Recognition of the flagellar chaperone FliS by a helical minibinder

A lone tryptophan lies among the helices of FliS, a flagellar secretion chaperone from Phycisphaerae, in a site lined with leucines and bordered by charged side chains. A 63-residue minibinder was mutated against this site. All structures and binding effects described here were computed, and none was measured.

Target sequence: MNAHGSQEYLRNAVMTASPERLQLMLFDGAIRFATRGREAVVADDLEGAFNALDRAQRITLQLAAGMNREVNPDLVDQMAALYNFVYSRLVDGCVRRQIEPIDEALRVLRHLRETWILLMDKIAEHRASNSLEASAPRPSLSIEG

Starting binder: MSKKISKFFSALSKIVGKDGDEKALEEIKEVIKEFNLEILIELIESIKSKEKLKKLVKKFLID

Structure prediction before any mutation:
Amino acid sequence: MNAHGSQEYLRNAVMTASPERLQLMLFDGAIRFATRGREAVVADDLEGAFNALDRAQRITLQLAAGMNREVNPDLVDQMAALYNFVYSRLVDGCVRRQIEPIDEALRVLRHLRETWILLMDKIAEHRASNSLEASAPRPSLSIEG
Amino acid sequence: MSKKISKFFSALSKIVGKDGDEKALEEIKEVIKEFNLEILIELIESIKSKEKLKKLVKKFLID
Repeated sequence: MNAHGSQEYLRNAVMTASPERLQLMLFDGAIRFATRGREAVVADDLEGAFNALDRAQRITLQLAAGMNREVNPDLVDQMAALYNFVYSRLVDGCVRRQIEPIDEALRVLRHLRETWILLMDKIAEHRASNSLEASAPRPSLSIEG
Repeated sequence: MSKKISKFFSALSKIVGKDGDEKALEEIKEVIKEFNLEILIELIESIKSKEKLKKLVKKFLID
């Protein structure tokens, strides 16, 4: 009920998650692996640092790739620049075995995460407001069974 | 490009410096308060499709 139980719960959450929720899970994952890599650098665990930072780097690259540029090219290009900065700092931290670049990457990732939570909260507020205004009752039909 | 989206982008770019500090986050919060639903939908629609995101979460966070 350890890691296996958590993975099963996560798989179920993924099946029902909105796109914005899935994005938040990727931010959380990148932060978790970058943090693990930072700790491995401090411990002089070169293999552990490479493995954790590599996964954080790969998540970050995928966040940068494949965004729907047609919706807003300037926004997408700027988001990609932020992700590429994070990627570059993670690479530097791994290669140079230094925690400062990793901390720079984590700072950006944490702010991106917090920004995303604020956006999700704002969307939930709009959805709740629209639902309340649109909730004028329709008579229940007797056939609704 | 929407002036509100440009303002959001400007605030976001401030977290890239050495300081993603408390001031940068507060600026982002203030800009987001001014977002209407249209801007929020546009931001959400710019991310990867749900199917692609599911694949990535499974690949990197479960497996």

Each design was made from, and compared with, the best one so far, called the template. Mutations and spelled-out residues belong to the binder, while three-letter names, such as Trp116 for that tryptophan, belong to the target.

The first design changed leucine 40 to tryptophan, lysine 50 to leucine and leucine 61 to glutamate. The modelled interface deteriorated sharply, and the binder could not be placed reliably. In the template, leucine 40 lay against Lys122 and Ile123, lysine 50 hydrogen-bonded to the Ala17 backbone, and leucine 61 rested on Met25 and Leu26. Added bulk, a lost bond or a charge on a greasy surface could each have been responsible.

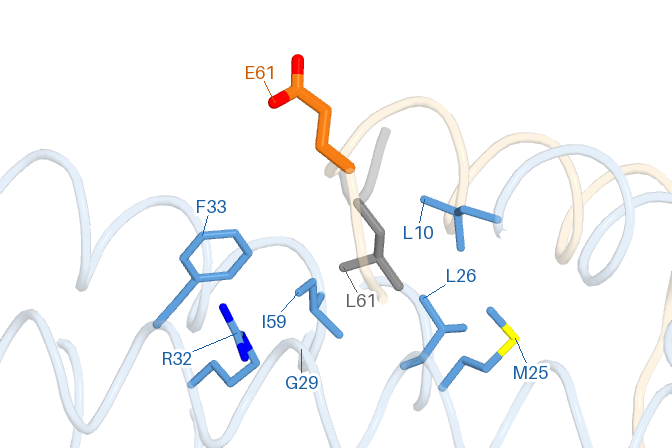
Leucine 61 to glutamate near Met25 and Leu26, with the old side chain gray, the new one orange and target residues blue. Here and below, any dashes link polar atoms that lie close in one sampled model; the description keeps to bonds found in a majority of the models.

Isoleucine 5 to leucine, isoleucine 32 to valine and isoleucine 47 to threonine together left the modelled interface much as it was. Position 5 still only grazed Asn72. Valine 32 kept Leu119 and exchanged Thr115 and Leu118 for Lys122, while threonine 47 lost Pro19 but held Gln23 and Trp116. The template was retained.

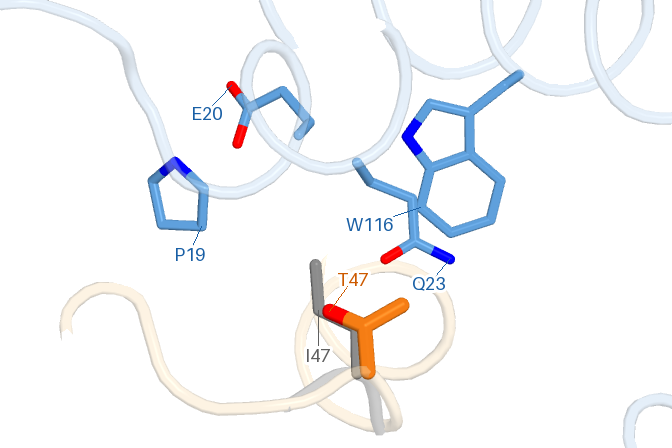
Isoleucine 47 to threonine beside Pro19, Gln23 and Trp116.

With leucine 40 to aspartate alone, the modelled interface deteriorated severely, leaving no dependable binding arrangement. A carboxylate might seem to suit nearby Lys122, but it probably could not replace leucine's nonpolar contact with Ile123 and the lysine's hydrocarbon stem.

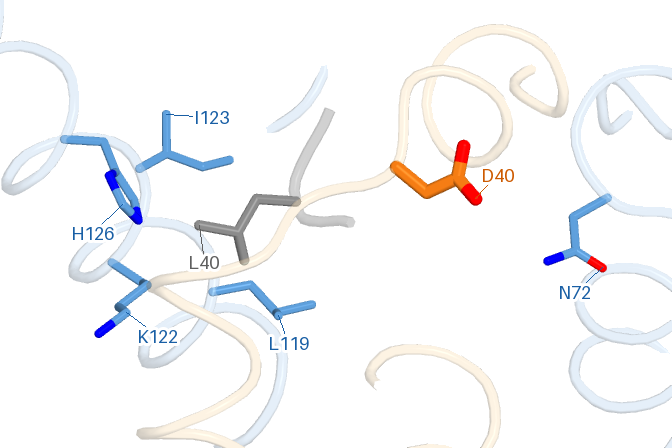
Leucine 40 to aspartate, laid onto the template's pose, near Lys122 and Ile123.

Valine 16 to isoleucine made no appreciable difference to the modelled interface. The longer side chain kept Phe85 and also reached Leu82, so the extra carbon fitted but brought no evident benefit.

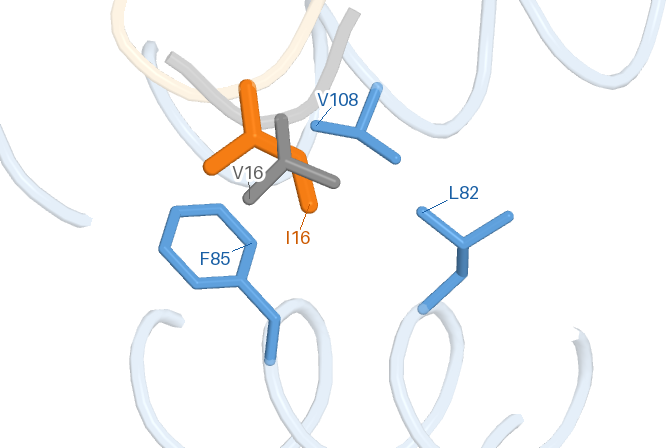
Valine 16 to isoleucine near Leu82, Phe85 and Val108.

When valine 16 to phenylalanine was paired with leucine 61 to isoleucine, the modelled interface deteriorated greatly and the binder's position became uncertain. Both mutations preserved hydrophobic character, which suggests a problem of shape, either a ring crowding Phe85 or altered branching against Met25 and Leu26.

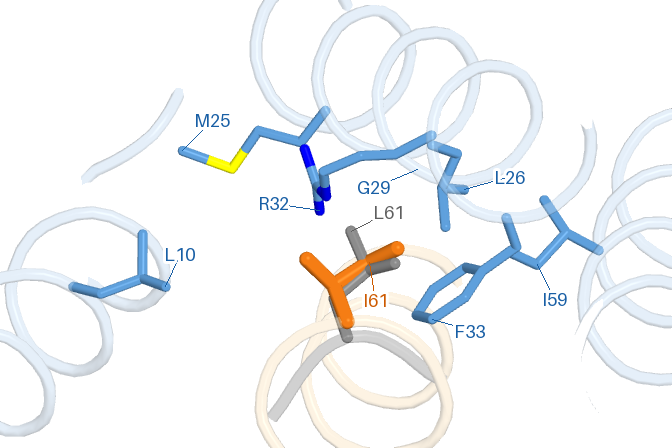
Leucine 61 to isoleucine near Met25, Leu26 and Ile59.

Tested by itself, isoleucine 32 to valine left the modelled interface essentially unchanged. Valine lost Thr115 but stayed against Leu118 and Leu119, which apparently sufficed. The mutation was not carried forward.

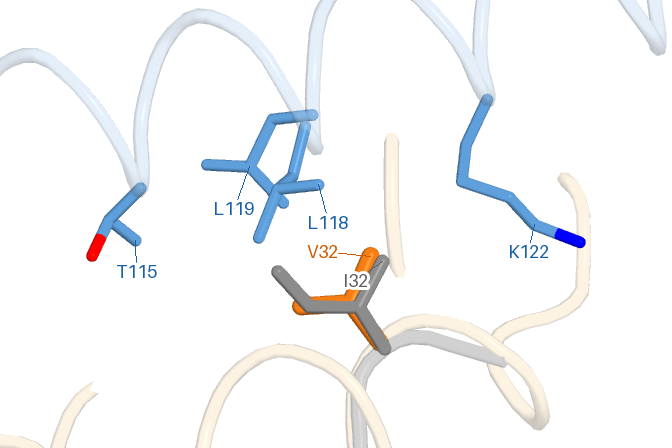
Isoleucine 32 to valine beside Thr115, Leu118 and Leu119.

Aspartate 21 to tyrosine came with isoleucine 62 to methionine, and the modelled interface deteriorated. Aspartate had brushed His111, while isoleucine had lain against Leu10 and Arg11 with its backbone bonded to Gln7. The new design had no trustworthy placement, so the contacts could not identify a cause.

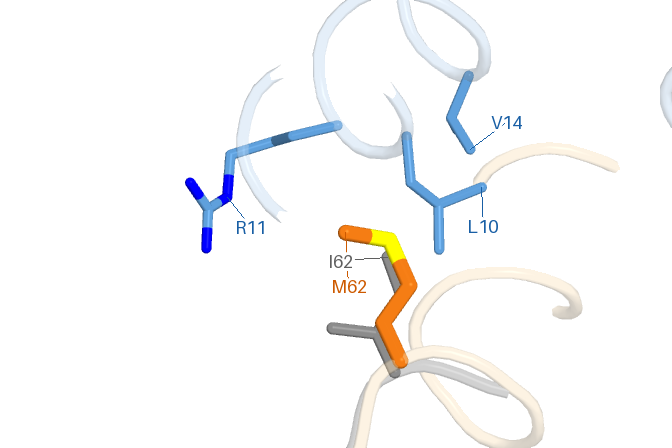
Isoleucine 62 to methionine near Leu10, Arg11 and Val14.

Next came asparagine 36 to glutamate, leucine 40 to methionine and isoleucine 62 to lysine. The modelled interface deteriorated markedly, with no well-defined complex. Asparagine had scarcely met His126, so the other mutations were likelier suspects: methionine offered Ile123 a more flexible partner, and lysine put positive charge near Arg11.

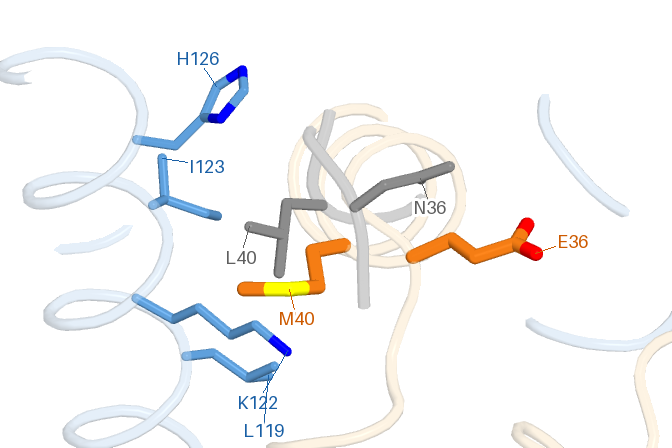
Leucine 40 to methionine and asparagine 36 to glutamate near Lys122, Ile123 and His126.

Combining leucine 25 to methionine with isoleucine 28 to tyrosine caused the modelled interface to deteriorate. The original residues, on the binder's second helix, touched His111 and Thr115 respectively. A tyrosine may have been too large between the helices, although the new complex was too uncertain to show this.

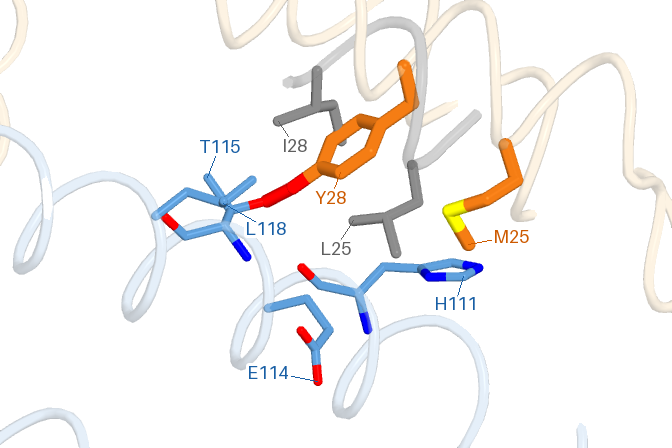
Isoleucine 28 to tyrosine and leucine 25 to methionine facing His111, Thr115 and Leu118.

After asparagine 36 to isoleucine, isoleucine 47 to histidine and leucine 53 to asparagine, the modelled interface deteriorated steeply and no credible placement emerged. Isoleucine 47 had met Pro19, Gln23 and Trp116, and leucine 53 had covered Pro19 and Leu22. Making both more polar plausibly weakened this patch, though no mutation was isolated.

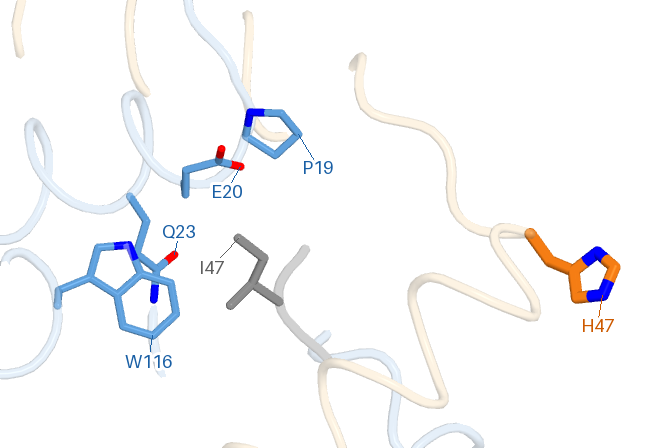
Isoleucine 47 to histidine, laid onto the template's pose, near Pro19, Gln23 and Trp116.

Serine 6 to alanine, glycine 17 to phenylalanine and lysine 48 to proline were introduced together, and the modelled interface improved greatly. In the loop before the binder's last helix, lysine had hydrogen-bonded to the backbone of Gln62 and Ala65; proline instead nestled against Leu63, Gly66 and Met67. Positions 6 and 17 made no lasting target contact before or after, although isoleucine 5 gained Leu75. Proline may have stiffened the loop, and replacing serine and glycine may have steadied the first helix, but the credit could not be divided. This design became the template.

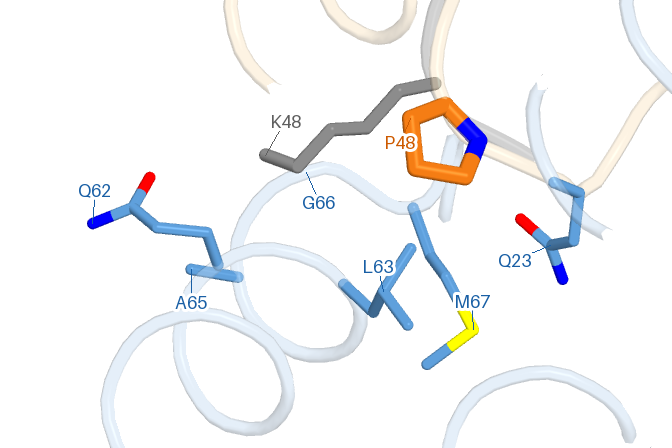
Lysine 48 to proline beside Gln62, Leu63, Gly66 and Met67.

On this template, valine 16 to isoleucine with leucine 40 to isoleucine made the modelled interface deteriorate. Position 16 left Phe85 for Leu82, Val108, His111 and Leu112, and its backbone bond moved from Arg107 to His111. Position 40 kept Lys122 and Ile123 but lost His126. The shift suggests that the first helix had settled less favorably.

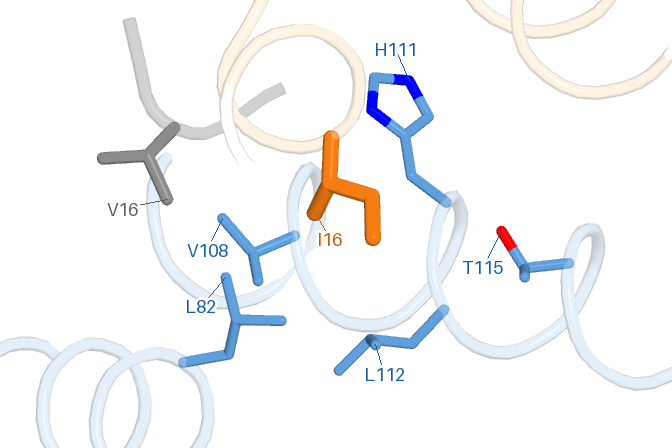
Valine 16 to isoleucine, with the old binder laid onto the new pose, near Leu82, Val108, His111 and Leu112.

Glutamate 27 to tyrosine improved the modelled interface. Neither residue touched the target consistently, so direct contact did not explain the gain. Elsewhere, the serine 2 backbone bonded to Asn72 and alanine 6 met Asp74 and Leu75, while leucine 12 lost Leu82 and Leu112. The effect was presumably indirect, and the tyrosine joined the template.

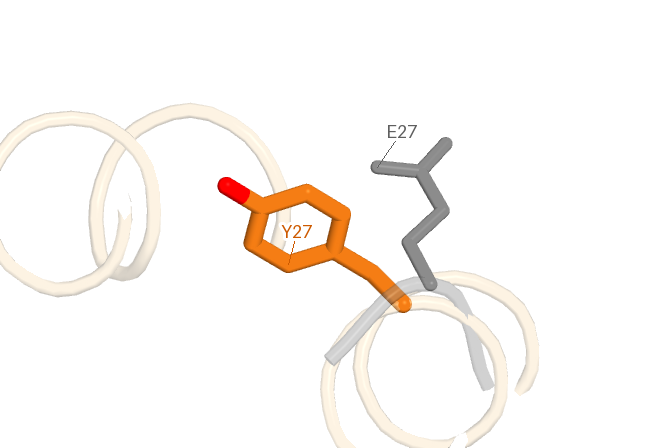
Glutamate 27 to tyrosine, with no target residue close enough to be drawn.

A large deterioration of the modelled interface followed leucine 40 to alanine, isoleucine 44 to valine and leucine 53 to asparagine. Alanine gave up Lys122, Ile123 and His126 and only skimmed Leu119. Valine reached Trp116 but lost Pro19 and Ile123, and asparagine lost Pro19 while hydrogen-bonding to Gln23. The new bond evidently did not compensate for the reduced hydrophobic cover.

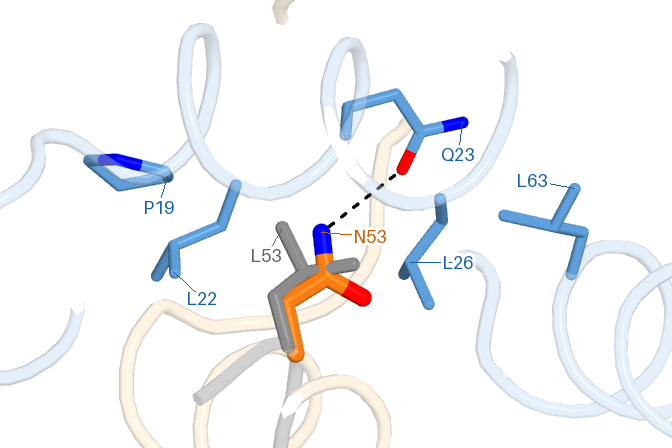
Leucine 53 to asparagine near Pro19, Leu22, Gln23 and Leu26.

With glutamate 42 to proline, the modelled interface deteriorated. Glutamate had lain against Asn72 and hydrogen-bonded to it, whereas proline made only glancing contact with Val71 and Leu75. The bond from serine 2 to Asn72 also disappeared. Proline probably removed a useful polar link, and may have strained the binder's third helix.

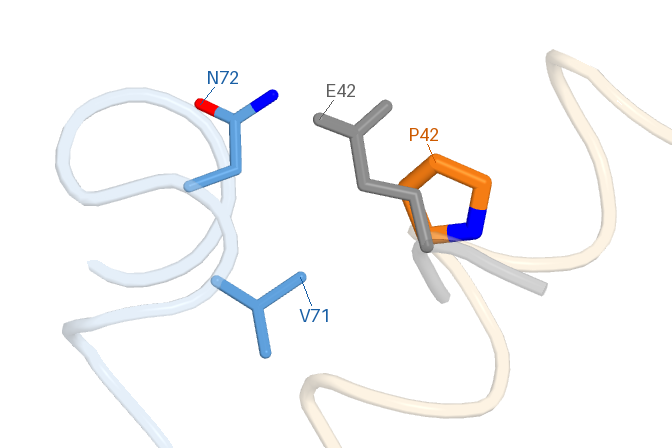
Glutamate 42 to proline beside Val71 and Asn72.

The modelled interface held about level after isoleucine 47 to leucine and aspartate 63 to asparagine. Leucine lost Pro19 and a backbone bond to Asn68 but, like threonine earlier, kept Gln23 and Trp116. The terminal residue lost only a marginal contact with Arg11. Neither mutation was kept.

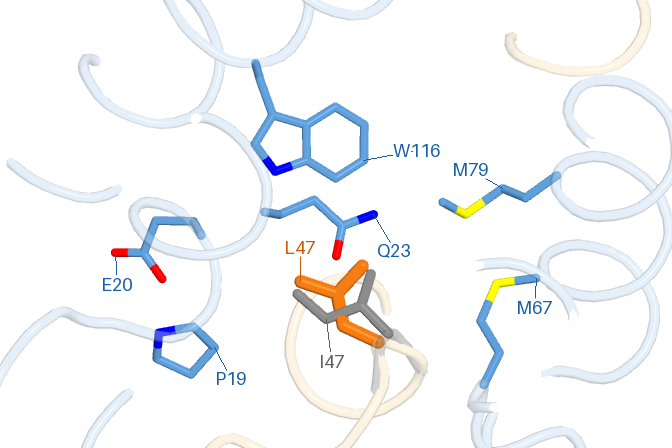
Isoleucine 47 to leucine near Pro19, Gln23 and Trp116.

Isoleucine 5 to leucine, now on its own, improved the modelled interface and entered the template. Both side chains rested on Leu75, so the contacts offered little explanation. Leucine's greater preference for helices may have mattered now that this position engaged the target, as it scarcely had when the mutation was first tried.

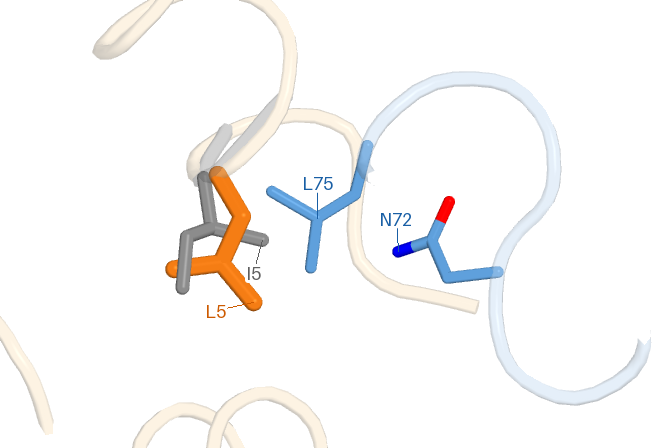
Isoleucine 5 to leucine near Asn72 and Leu75.

Valine 16 to isoleucine and leucine 40 to isoleucine were then repeated, and the modelled interface improved. Position 16 kept Arg107 and His111, adding Val108 and a backbone bond to Arg107. Position 40 held Ile123 and traded Lys122 and His126 for Leu119. The same pair had been harmful before tyrosine 27 and leucine 5 were present, so its value appeared to depend on how the rest of the binder sat. Both mutations were adopted.

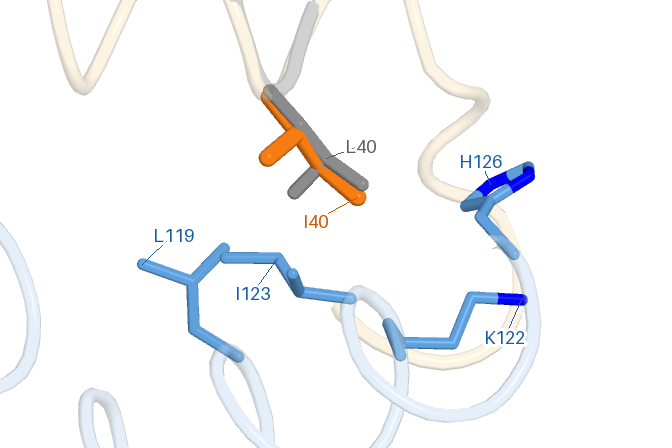
Leucine 40 to isoleucine near Leu119, Lys122, Ile123 and His126.

Valine 57 to isoleucine produced no clear change in the modelled interface. Either residue in the binder's last helix contacted Val14, Leu22, Met25 and Leu26, while neighboring leucine 61 lost Met25 in the new design. Valine apparently filled the space well enough, and it was retained.

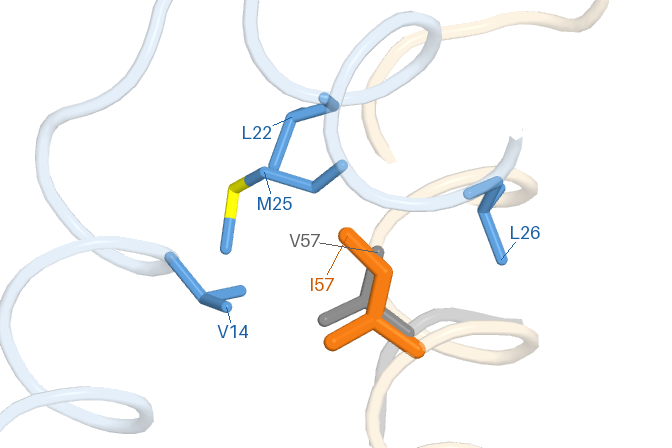
Valine 57 to isoleucine among Val14, Leu22, Met25 and Leu26.

The best design therefore carried leucine 5, alanine 6, isoleucine 16, phenylalanine 17, tyrosine 27, isoleucine 40 and proline 48. Its modelled interface was confidently predicted and greatly improved over the start. By then, phenylalanine 17 lay against Phe85, Glu104 and Val108, and aspartate 21 formed a salt bridge with Arg107.

Final binder: MSKKLAKFFSALSKIIFKDGDEKALEYIKEVIKEFNLEIIIELIESIPSKEKLKKLVKKFLID

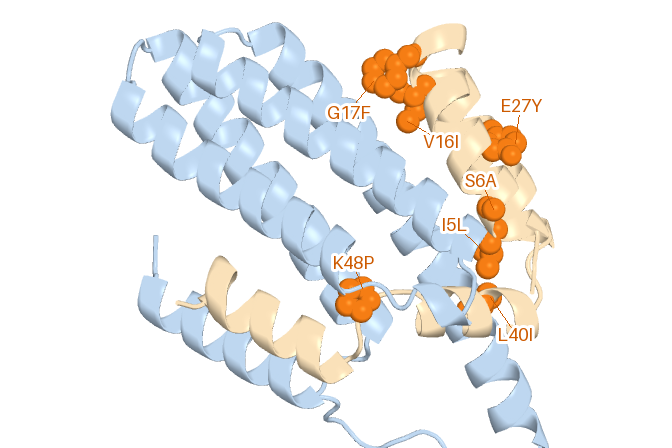
The final complex, with the target pale blue, the binder pale orange and side chains that differ from the start as orange spheres.

Overall, the predictions favored a binder that covered several hydrophobic patches with closely fitting side chains. They favored leucine or isoleucine at position 40 against Ile123, leucine at 5 against Leu75, and a branched aliphatic residue at 16 near Val108. Aliphatic residues at 53, 57 and 61 covered the surface formed by Leu22, Met25 and Leu26. Glutamate 42 supplied a polar link to Asn72, tyrosine 27 helped without touching the target, and proline 48 was favored as a set with alanine 6 and phenylalanine 17. Positions 32, 47 and 57 tolerated modest substitutions, including position 47 beside Trp116.

The predictions most clearly disfavored aspartate at 40 and proline at 42. Combined mutations also cautioned against very small or bulky residues at 40, polar residues at 53 or 61, and aromatic rings at 16 or 28. Conservative mutations were best judged afresh on each template, since their predicted effect could reverse.